# Reshaping a nanobody against a STAS/SEC14 domain

The starting design is a 126-residue nanobody that lies across a strand and a helix of a bacterial STAS/SEC14 domain-containing protein. All structures and effects on binding here are computed, reflecting a prediction model's judgment of the interface rather than any measurement.

Target: MSYTIAISENGQYIICRVIGSMTVEIGQEFAKEMDSISRANNIKRFLTDVREAPNISSIYQNYEYAYKDMIDLKLQRDIRSAILADTADATHNFLETVARNAGYDVRVFHDESAAIAWLNEEM

Starting nanobody: EVQLQASGGGLVQAGGSLRLSCAASGRTFSIQTVAWFRQAPGKEREFVTAINWYSGSTSYTDSVKGRFTISRDNAKNTVYLEMNSLKPEDTAVYYCATSATIDPDREGEPDFYDYWGQGTQVTVSS

The predicted pose of the binder on its target:
């Protein structure tokens, strides 16, 4: 179970790649790191690649993440966040729903090019 | 293309303190992780501590916890290692290194790091 974080080659978005089962605890860790990079470099677009990382957290844990943990971590609300999941993997869809309901611009994709295109769109 | 300059080593008696510096220049905006490694004579290079450049999150090898503190000053592009309660077994050449990636599972691996400074000698006498 691990993750890596880097800034994209073109400098436009922050990439987090997760390997192993995705939990809200790991999500809190890399969210804090990505937020720090974002603020320091004024990068407001995130790609979180979970194609090898199904979400194993409970419905309650994902709900609590969106409505409590993200607020307690003081994560920026003006972030465009793409979650890149394996085509057959629906385990991140509930988090997408509750995070959007909590006011965060989060969207699940199954195609990397589509995710990047969306990240690059004007507001 | 990051250049690293490590300094601050020296000779100190056991129980003493030293402060090492690692100054970064070049494409410093790409730095994500900075670490200190050390290598004693006849031993392999070993991980001492790391800091995530932007968040300030730190990690330490067990033998230095509570005695060593890593910190950074991003305005000066410099990382510090404050070494207290020094022991003879801390004697080594200390190296700083940087990676353009955060990877908690690999931060202890020399191959994870892209750029290395020249070492600075720390000698702790009995």
């Amino acid at each position: 179970m691990s993750y890596t974080i880097a800034i994209s080659e073109n400098g436009q978005y922050i990439i987090c790649r997760v390997i192993g089962s995705m939990t809200v605890e790991i999500g809190q860790e890399f969210a804090k790191e990505m937020d720090s990079i974002s603020r320091a470099n004024n990068i407001k677009r995130f790609l979180t690649d979970v194609r090898e990382a199904p979400n194993i957290s409970s419905i309650y844990q994902n709900y609590e993440y969106a409505y409590k943990d993200m607020i307690d971590l003081k994560l920026q609300r003006d972030i465009r966040s793409a979650i890149l999941a394996d085509t057959a993997d629906a385990t991140h869809n509930f988090l997408e729903t509750v995070a959007r309901n909590a006011g965060y611009d989060v969207r699940v994709f199954h195609d990397e090019s589509a995710a990047i295109a969306w990240l690059n769109e004007e507001m | 293309e990051v250049q690293l300059q490590a300094s601050g080593g020296g000779l100190v008696q056991a129980g003493g303190s030293l402060r090492l510096s690692c100054a970064a220049s070049g494409r410093t905006f790409s730095i994500q992780t900075v670490a200190w490694f050390r290598q004693a004579p006849g031993k392999e290079r070993e991980f001492v501590t790391a800091i995530n450049w932007y968040s300030g999150s730190t990690s330490y090898t067990d033998s230095v916890k509570g005695r060593f503190t890593i910190s950074r000053d991003n305005a000066k592009n410099t990382v510090y290692l404050e070494m207290n309660s020094l022991k003879p077994e801390d004697t080594a050449v200390y190296y700083c290194a940087t990676s353009a990636t955060i990877d908690p599972d690999r931060e202890g691996e020399p191959d994870f790091y892209d750029y290395w400074g020249q070492g600075t000698q720390v000698t702790v006498s009995s």

Residues are numbered sequentially along each chain, with no antibody numbering scheme. The nanobody's CDR3 loop runs beside the target strand from Ser2 to Ile5, where binder Ile102 forms a backbone-to-backbone hydrogen bond with Ile5. CDR1 and CDR2 face the target helix bearing Glu33, Ser36, Ile37, Ala40 and Asn41. Each candidate is built on the working design, the best one so far, and compared with it.

## CDR3 and the target strand

The first candidate swaps Ala100, Thr101 and Asp103 to Leu, and Ile102 to Ser. Ala100 grazes target Ile5 and Ala6, Thr101 and Asp103 rest on Thr4, and Ile102 sits against Ile5 and Glu33. The modelled interface deteriorates sharply, with no reliable placement of the nanobody. Rewriting this much of CDR3 may upset its pairing with the strand.

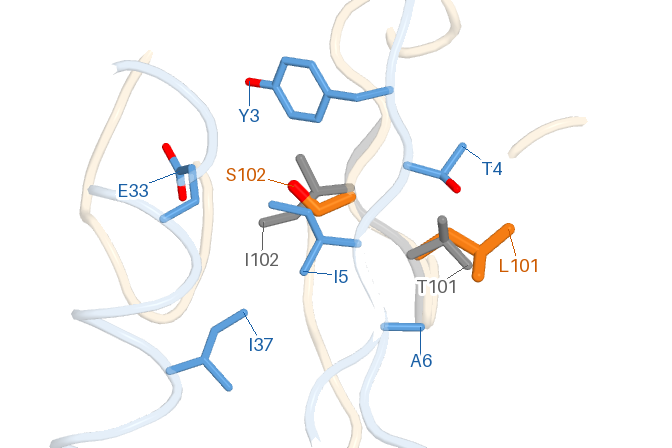
Ile102 to Ser and Thr101 to Leu, laid onto the earlier pose near target Thr4, Ile5 and Glu33, with old side chains gray, new ones orange and target residues blue. Here and below, any dashes link polar atoms that lie close in one sampled model; the text goes by what most predictions agree on, which may be fewer bonds.

Next, Thr101, the neighbor of target Thr4, goes to Tyr alone. This is predicted to be harmless but no help, so it is not kept. The ring leans on target Ala6 instead, suggesting that the position has room to spare.

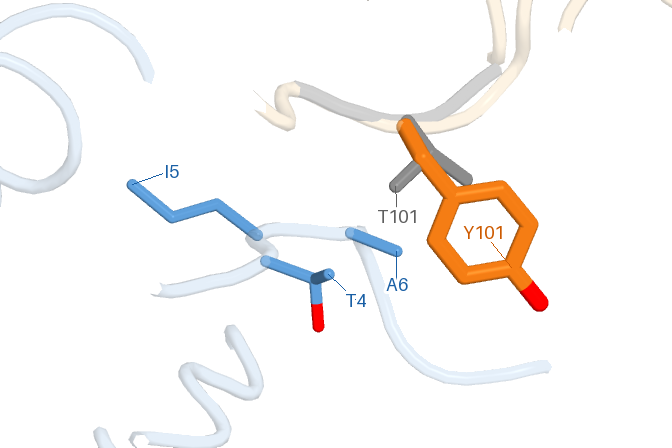
Thr101 to Tyr, beside target Thr4, Ile5 and Ala6.

Another candidate combines Tyr54 to His, Ile102 to Ser, Pro104 to Phe and Asp105 to Glu. CDR2's Tyr54 covers the target helix from Ser36 to Asn41, while the three CDR3 residues meet target Ile5, Tyr3 and Ser2, respectively. The set is predicted to be very harmful. No trustworthy pose emerges, and with helix and strand contacts altered together, no single swap can be blamed.

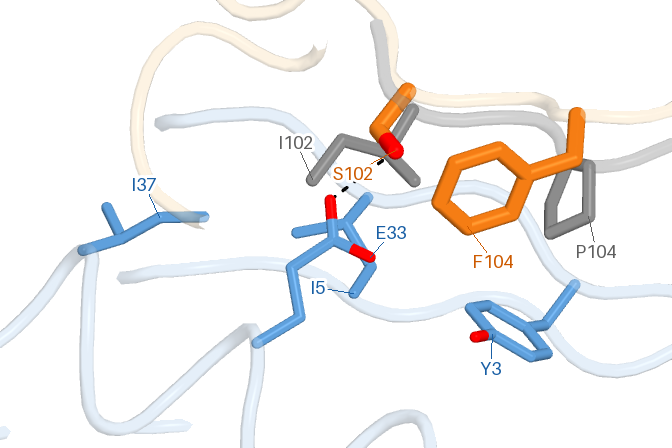
Ile102 to Ser and Pro104 to Phe, near target Tyr3, Ile5 and Glu33.

Gln32 to Gly comes with Thr101 to Ile, Asp103 to Ser and Asp105 to Ser. Gln32, in CDR1, lies against target Ile37, and the others line Thr4 and Ser2. The modelled interface suffers badly, and the nanobody's position becomes uncertain. Glycine leaves no side chain to cover Ile37, which is one possible cause.

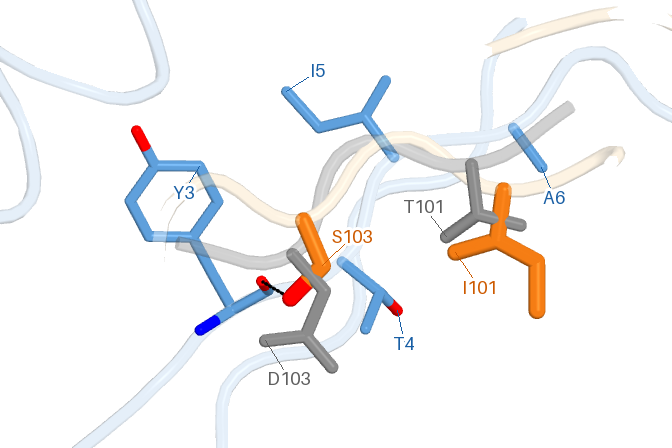
Thr101 to Ile and Asp103 to Ser, along target Tyr3 to Ala6.

Asp103, which rests on target Thr4, now changes to Leu by itself. The predicted harm is large, and again there is no dependable pose. A branched, greasy side chain may fit poorly beside the polar threonine, or it may change the shape of the loop.

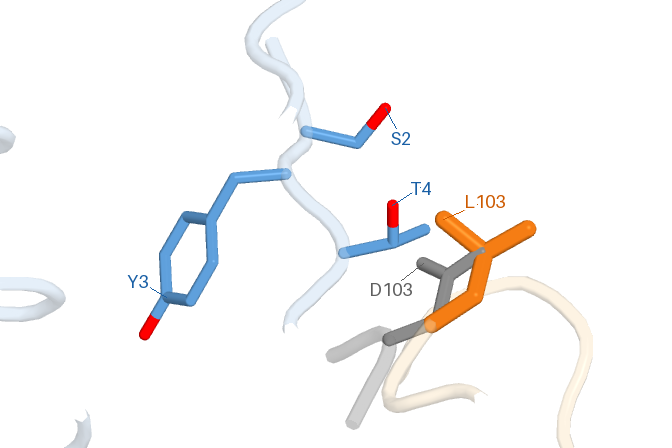
Asp103 to Leu, with target Ser2, Tyr3 and Thr4.

Phe29 to Leu is then paired with Ile102 to Tyr. CDR1's Phe29 only brushes target Ile7 and Asn41, whereas Ile102 is tucked against Ile5 and Glu33. The modelled interface deteriorates severely, leaving no convincing arrangement. Tyrosine may be an awkward fit between strand and helix, though the Phe29 swap could contribute.

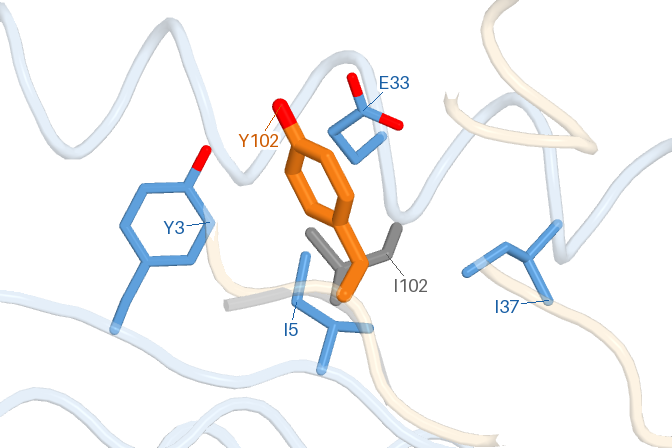
Ile102 to Tyr, laid onto the earlier pose among target Tyr3, Ile5, Glu33 and Ile37.

## The helix face and its border with the strand

In CDR2, Asn52 hydrogen-bonds to target Glu33, and this candidate changes it to Arg. The swap is predicted to be helpful and enters the working design. Arg52 still lies against Glu33 and now forms salt bridges with both it and target Glu29. A long, positive side chain probably suits this acidic patch better than a short, neutral one.

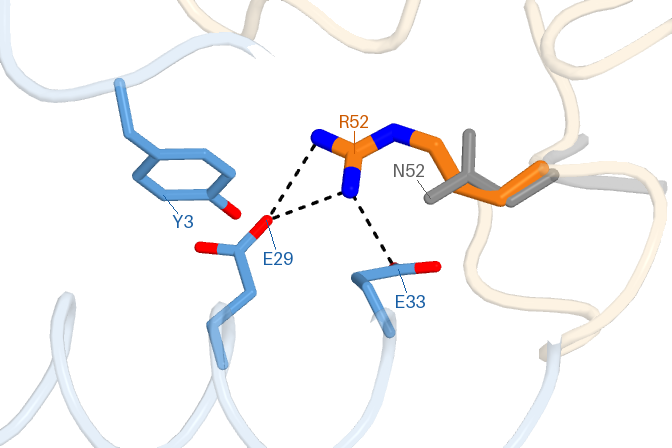
Asn52 to Arg, with target Tyr3, Glu29 and Glu33.

Gln32 to Leu and Thr101 to Ile follow together, replacing the residues that touch target Ile37 and Thr4. The modelled interface improves, and both are carried forward. Leu32 spans target Ala6 and Ile37, while Ile101 only skims Thr4 and Ile5. A nonpolar bridge between strand and helix is a plausible explanation, but the two swaps share the credit.

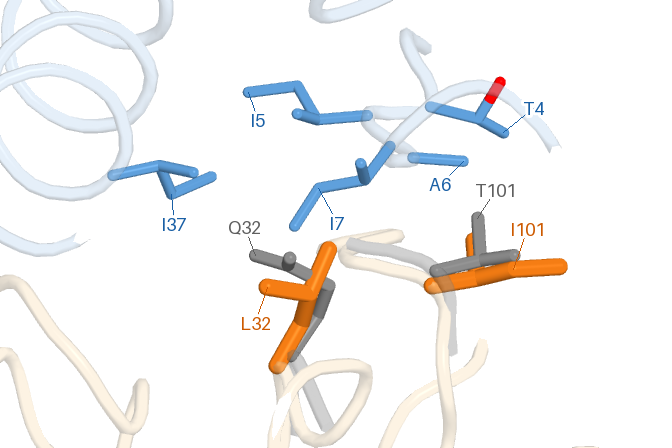
Gln32 to Leu and Thr101 to Ile, near target Thr4, Ala6 and Ile37.

The next pair is Leu32 to Pro and Ile102 to Val, at the contacts with target Ala6 and Ile37 and with Ile5 and Glu33. It is predicted to be strongly harmful. Pro32 makes no lasting contact, and Val102 keeps the backbone bond to Ile5 but loses the packing. Binder Tyr54 also loses a hydrogen bond it has been making to target Asn41. The smaller side chains seem to leave the interface underfilled.

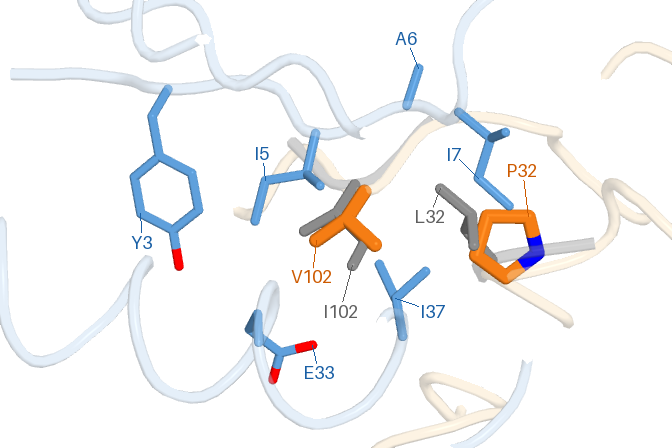
Leu32 to Pro and Ile102 to Val, near target Ile5, Ala6, Glu33 and Ile37.

Tyr54 to Arg accompanies Asp105 to Leu. Tyr54 covers target Ser36, Ile37 and Ala40 and bonds to Asn41, while Asp105 now hardly reaches Met1 and Ser2. The modelled interface holds level, and the working design stays. Arg54 reproduces tyrosine's contacts, probably because it too has a long body and a polar tip. Leu105 settles on target Ser2, binder Phe29 gains contacts with Asn41 and Ile43, and Leu32 reaches Ile5, all without a net benefit.

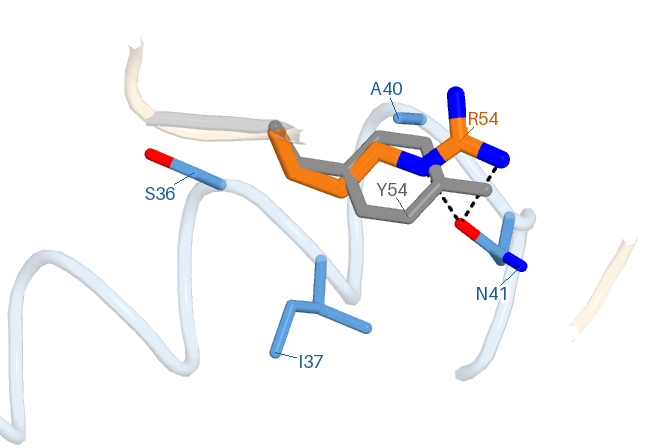
Tyr54 to Arg, over target Ser36, Ile37, Ala40 and Asn41.

## Around target Glu33

Ser57, a CDR2 residue that hydrogen-bonds to target Glu33 in the working design, becomes Pro. The prediction is essentially unchanged, and the swap is set aside. Pro57 just grazes Glu33, and binder Phe29 slips off target Ile7. Neither lost contact appears to matter much.

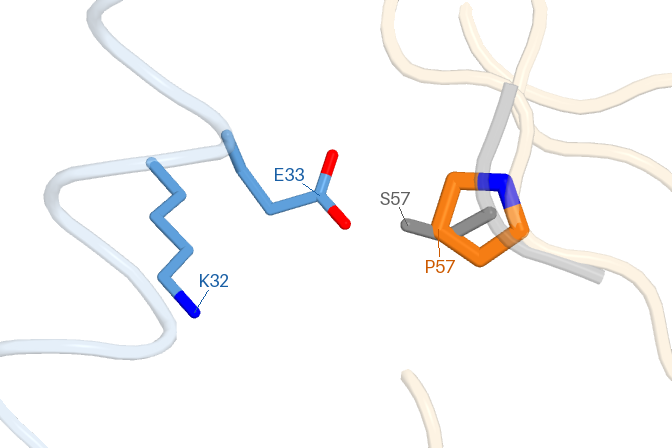
Ser57 to Pro, beside target Lys32 and Glu33.

This candidate makes the swaps Leu32 to Asp, Arg52 to Leu, Ser55 to Pro and Ile102 to Leu. Leu32 covers target Ala6 and Ile37, and the other three all meet Glu33, through a salt bridge, a hydrogen bond and packing, respectively. The modelled interface deteriorates drastically, with no credible pose. Placing a charge on a nonpolar patch while stripping Glu33 of polar partners is a likely cause.

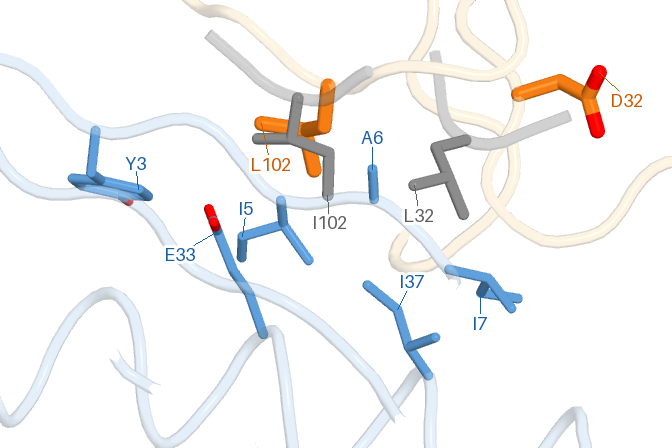
Leu32 to Asp and Ile102 to Leu, near target Ile5, Ala6, Glu33 and Ile37.

Ser57 to Ala removes the hydroxyl that bonds to target Glu33. It is predicted to make no real difference and is not adopted. Like proline, alanine makes only glancing contact with the glutamate. The bond is probably dispensable because binder Arg52 and Ser55 already engage Glu33.

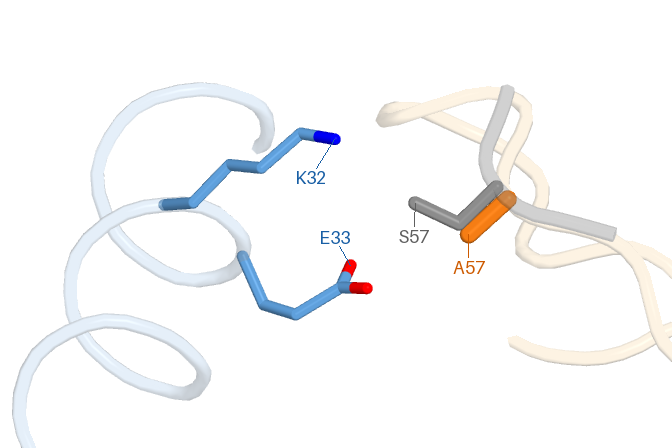
Ser57 to Ala, beside target Lys32 and Glu33.

## Across strand and helix

Phe29 to Ala, Leu32 to Phe, Ser57 to Asp and Ile101 to Glu arrive together. Phe29 lies on target Ile7 and Asn41, Leu32 on Ala6 and Ile37, Ser57 bonds to Glu33, and Ile101 skims Thr4 and Ile5. The combination is predicted to be harmful.

Phe32 extends its reach to target Ile5 and Ile7, and Arg52 gains a hydrogen bond to Tyr3, but Ala29 and Glu101 make only faint contact. Asp57 forms a salt bridge with target Lys32 while sitting close to the negative Glu33. That repulsion and the lost Phe29 ring may outweigh the gains.

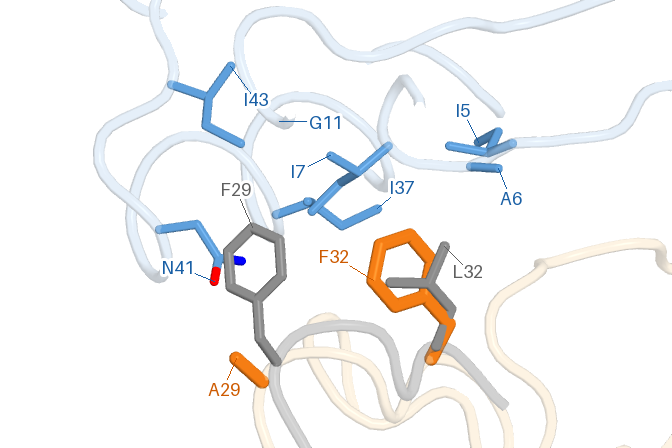
Leu32 to Phe and Phe29 to Ala, near target Ala6, Ile7, Ile37 and Asn41.

Another set is Arg52 to His, Tyr54 to Phe, Ile102 to Tyr and Asp103 to Lys. The outgoing residues provide the salt bridge to target Glu33, the hydrogen bond to Asn41, and packing on Ile5 and Thr4. The modelled interface gets much worse.

His52 hydrogen-bonds to Glu33 and touches Ile37, but the salt bridge is gone. Phe54 cannot bond to Asn41, and binder Phe29 leaves Ile7. Tyr102 keeps the backbone pairing and adds target Tyr3, while Lys103 bonds to Ser2. These additions apparently cannot offset the weakened polar contacts with the helix.

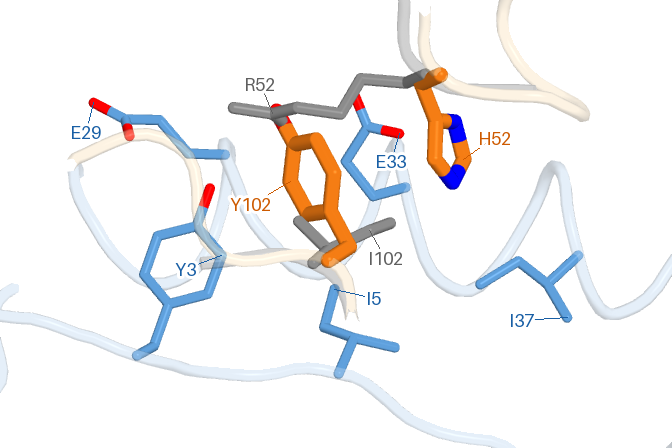
Ile102 to Tyr and Arg52 to His, near target Tyr3, Ile5, Glu29 and Glu33.

Gly56 to Asp, Ser57 to Pro, Asp103 to Ser and Pro110 to Glu make up the next candidate. Gly56 and Pro110 have no consistent contact with the target, Ser57 bonds to its Glu33, and Asp103 rests on its Thr4. The modelled interface improves, and all four swaps are kept.

Asp56 and Glu110 stay clear of the target, Pro57 grazes Glu33, Ser103 lightly touches Tyr3 and Thr4, and binder Phe29 loses Ile7. These contacts do not explain the gain. Pro57 was neutral alone, so the other swaps or their combination presumably matter.

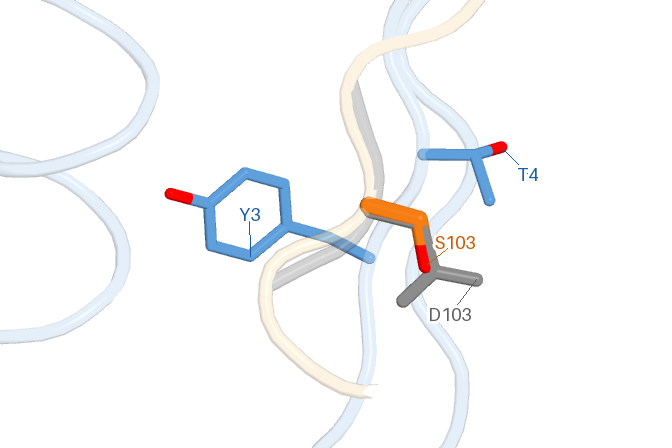
Asp103 to Ser, beside target Tyr3 and Thr4.

## What the target wants

That candidate is the best overall, with a confidently modelled interface predicted to be far better than the starting one. It carries Leu32, Arg52, Asp56, Pro57, Ile101, Ser103 and Glu110.

Final nanobody: EVQLQASGGGLVQAGGSLRLSCAASGRTFSILTVAWFRQAPGKEREFVTAIRWYSDPTSYTDSVKGRFTISRDNAKNTVYLEMNSLKPEDTAVYYCATSAIISPDREGEEDFYDYWGQGTQVTVSS

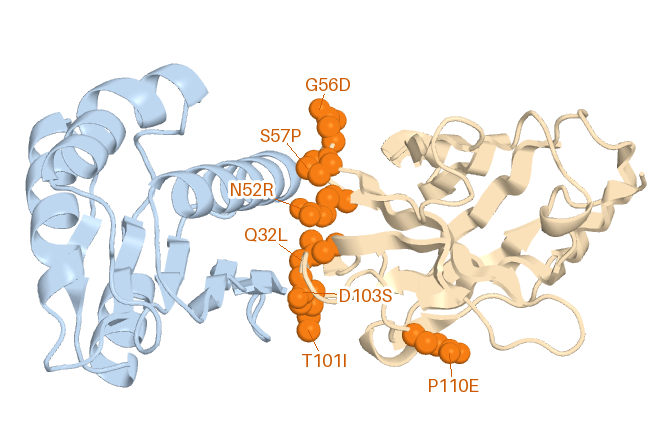
The whole final complex, with the target pale blue, the binder pale orange and side chains that differ from the start as orange spheres.

Along the target strand, the predictions favor keeping Ile102, with its backbone paired to Ile5, flanked by Ile101 on Thr4 and Pro104 on Tyr3. Every candidate that replaced Ile102 fared much worse, although each included other swaps. Position 101 looks more forgiving, and position 103 accommodates a small polar residue such as Asp or Ser.

On the helix, they favor a positive Arg52 and a hydrogen-bonding Ser55 at target Glu33, and a nonpolar Leu32 across Ala6 and Ile37. Position 54 suits a large side chain with a polar tip, Tyr or possibly Arg, that covers Ser36, Ile37 and Ala40 and bonds to Asn41. Position 57 can do without its hydrogen bond.

The clearest thing to avoid is Leu at 103, which is predicted to be very harmful on its own. Combined swaps also argue, less directly, against Gly, Pro or Asp at 32, giving up the Arg52 salt bridge, and placing a negative charge right beside target Glu33.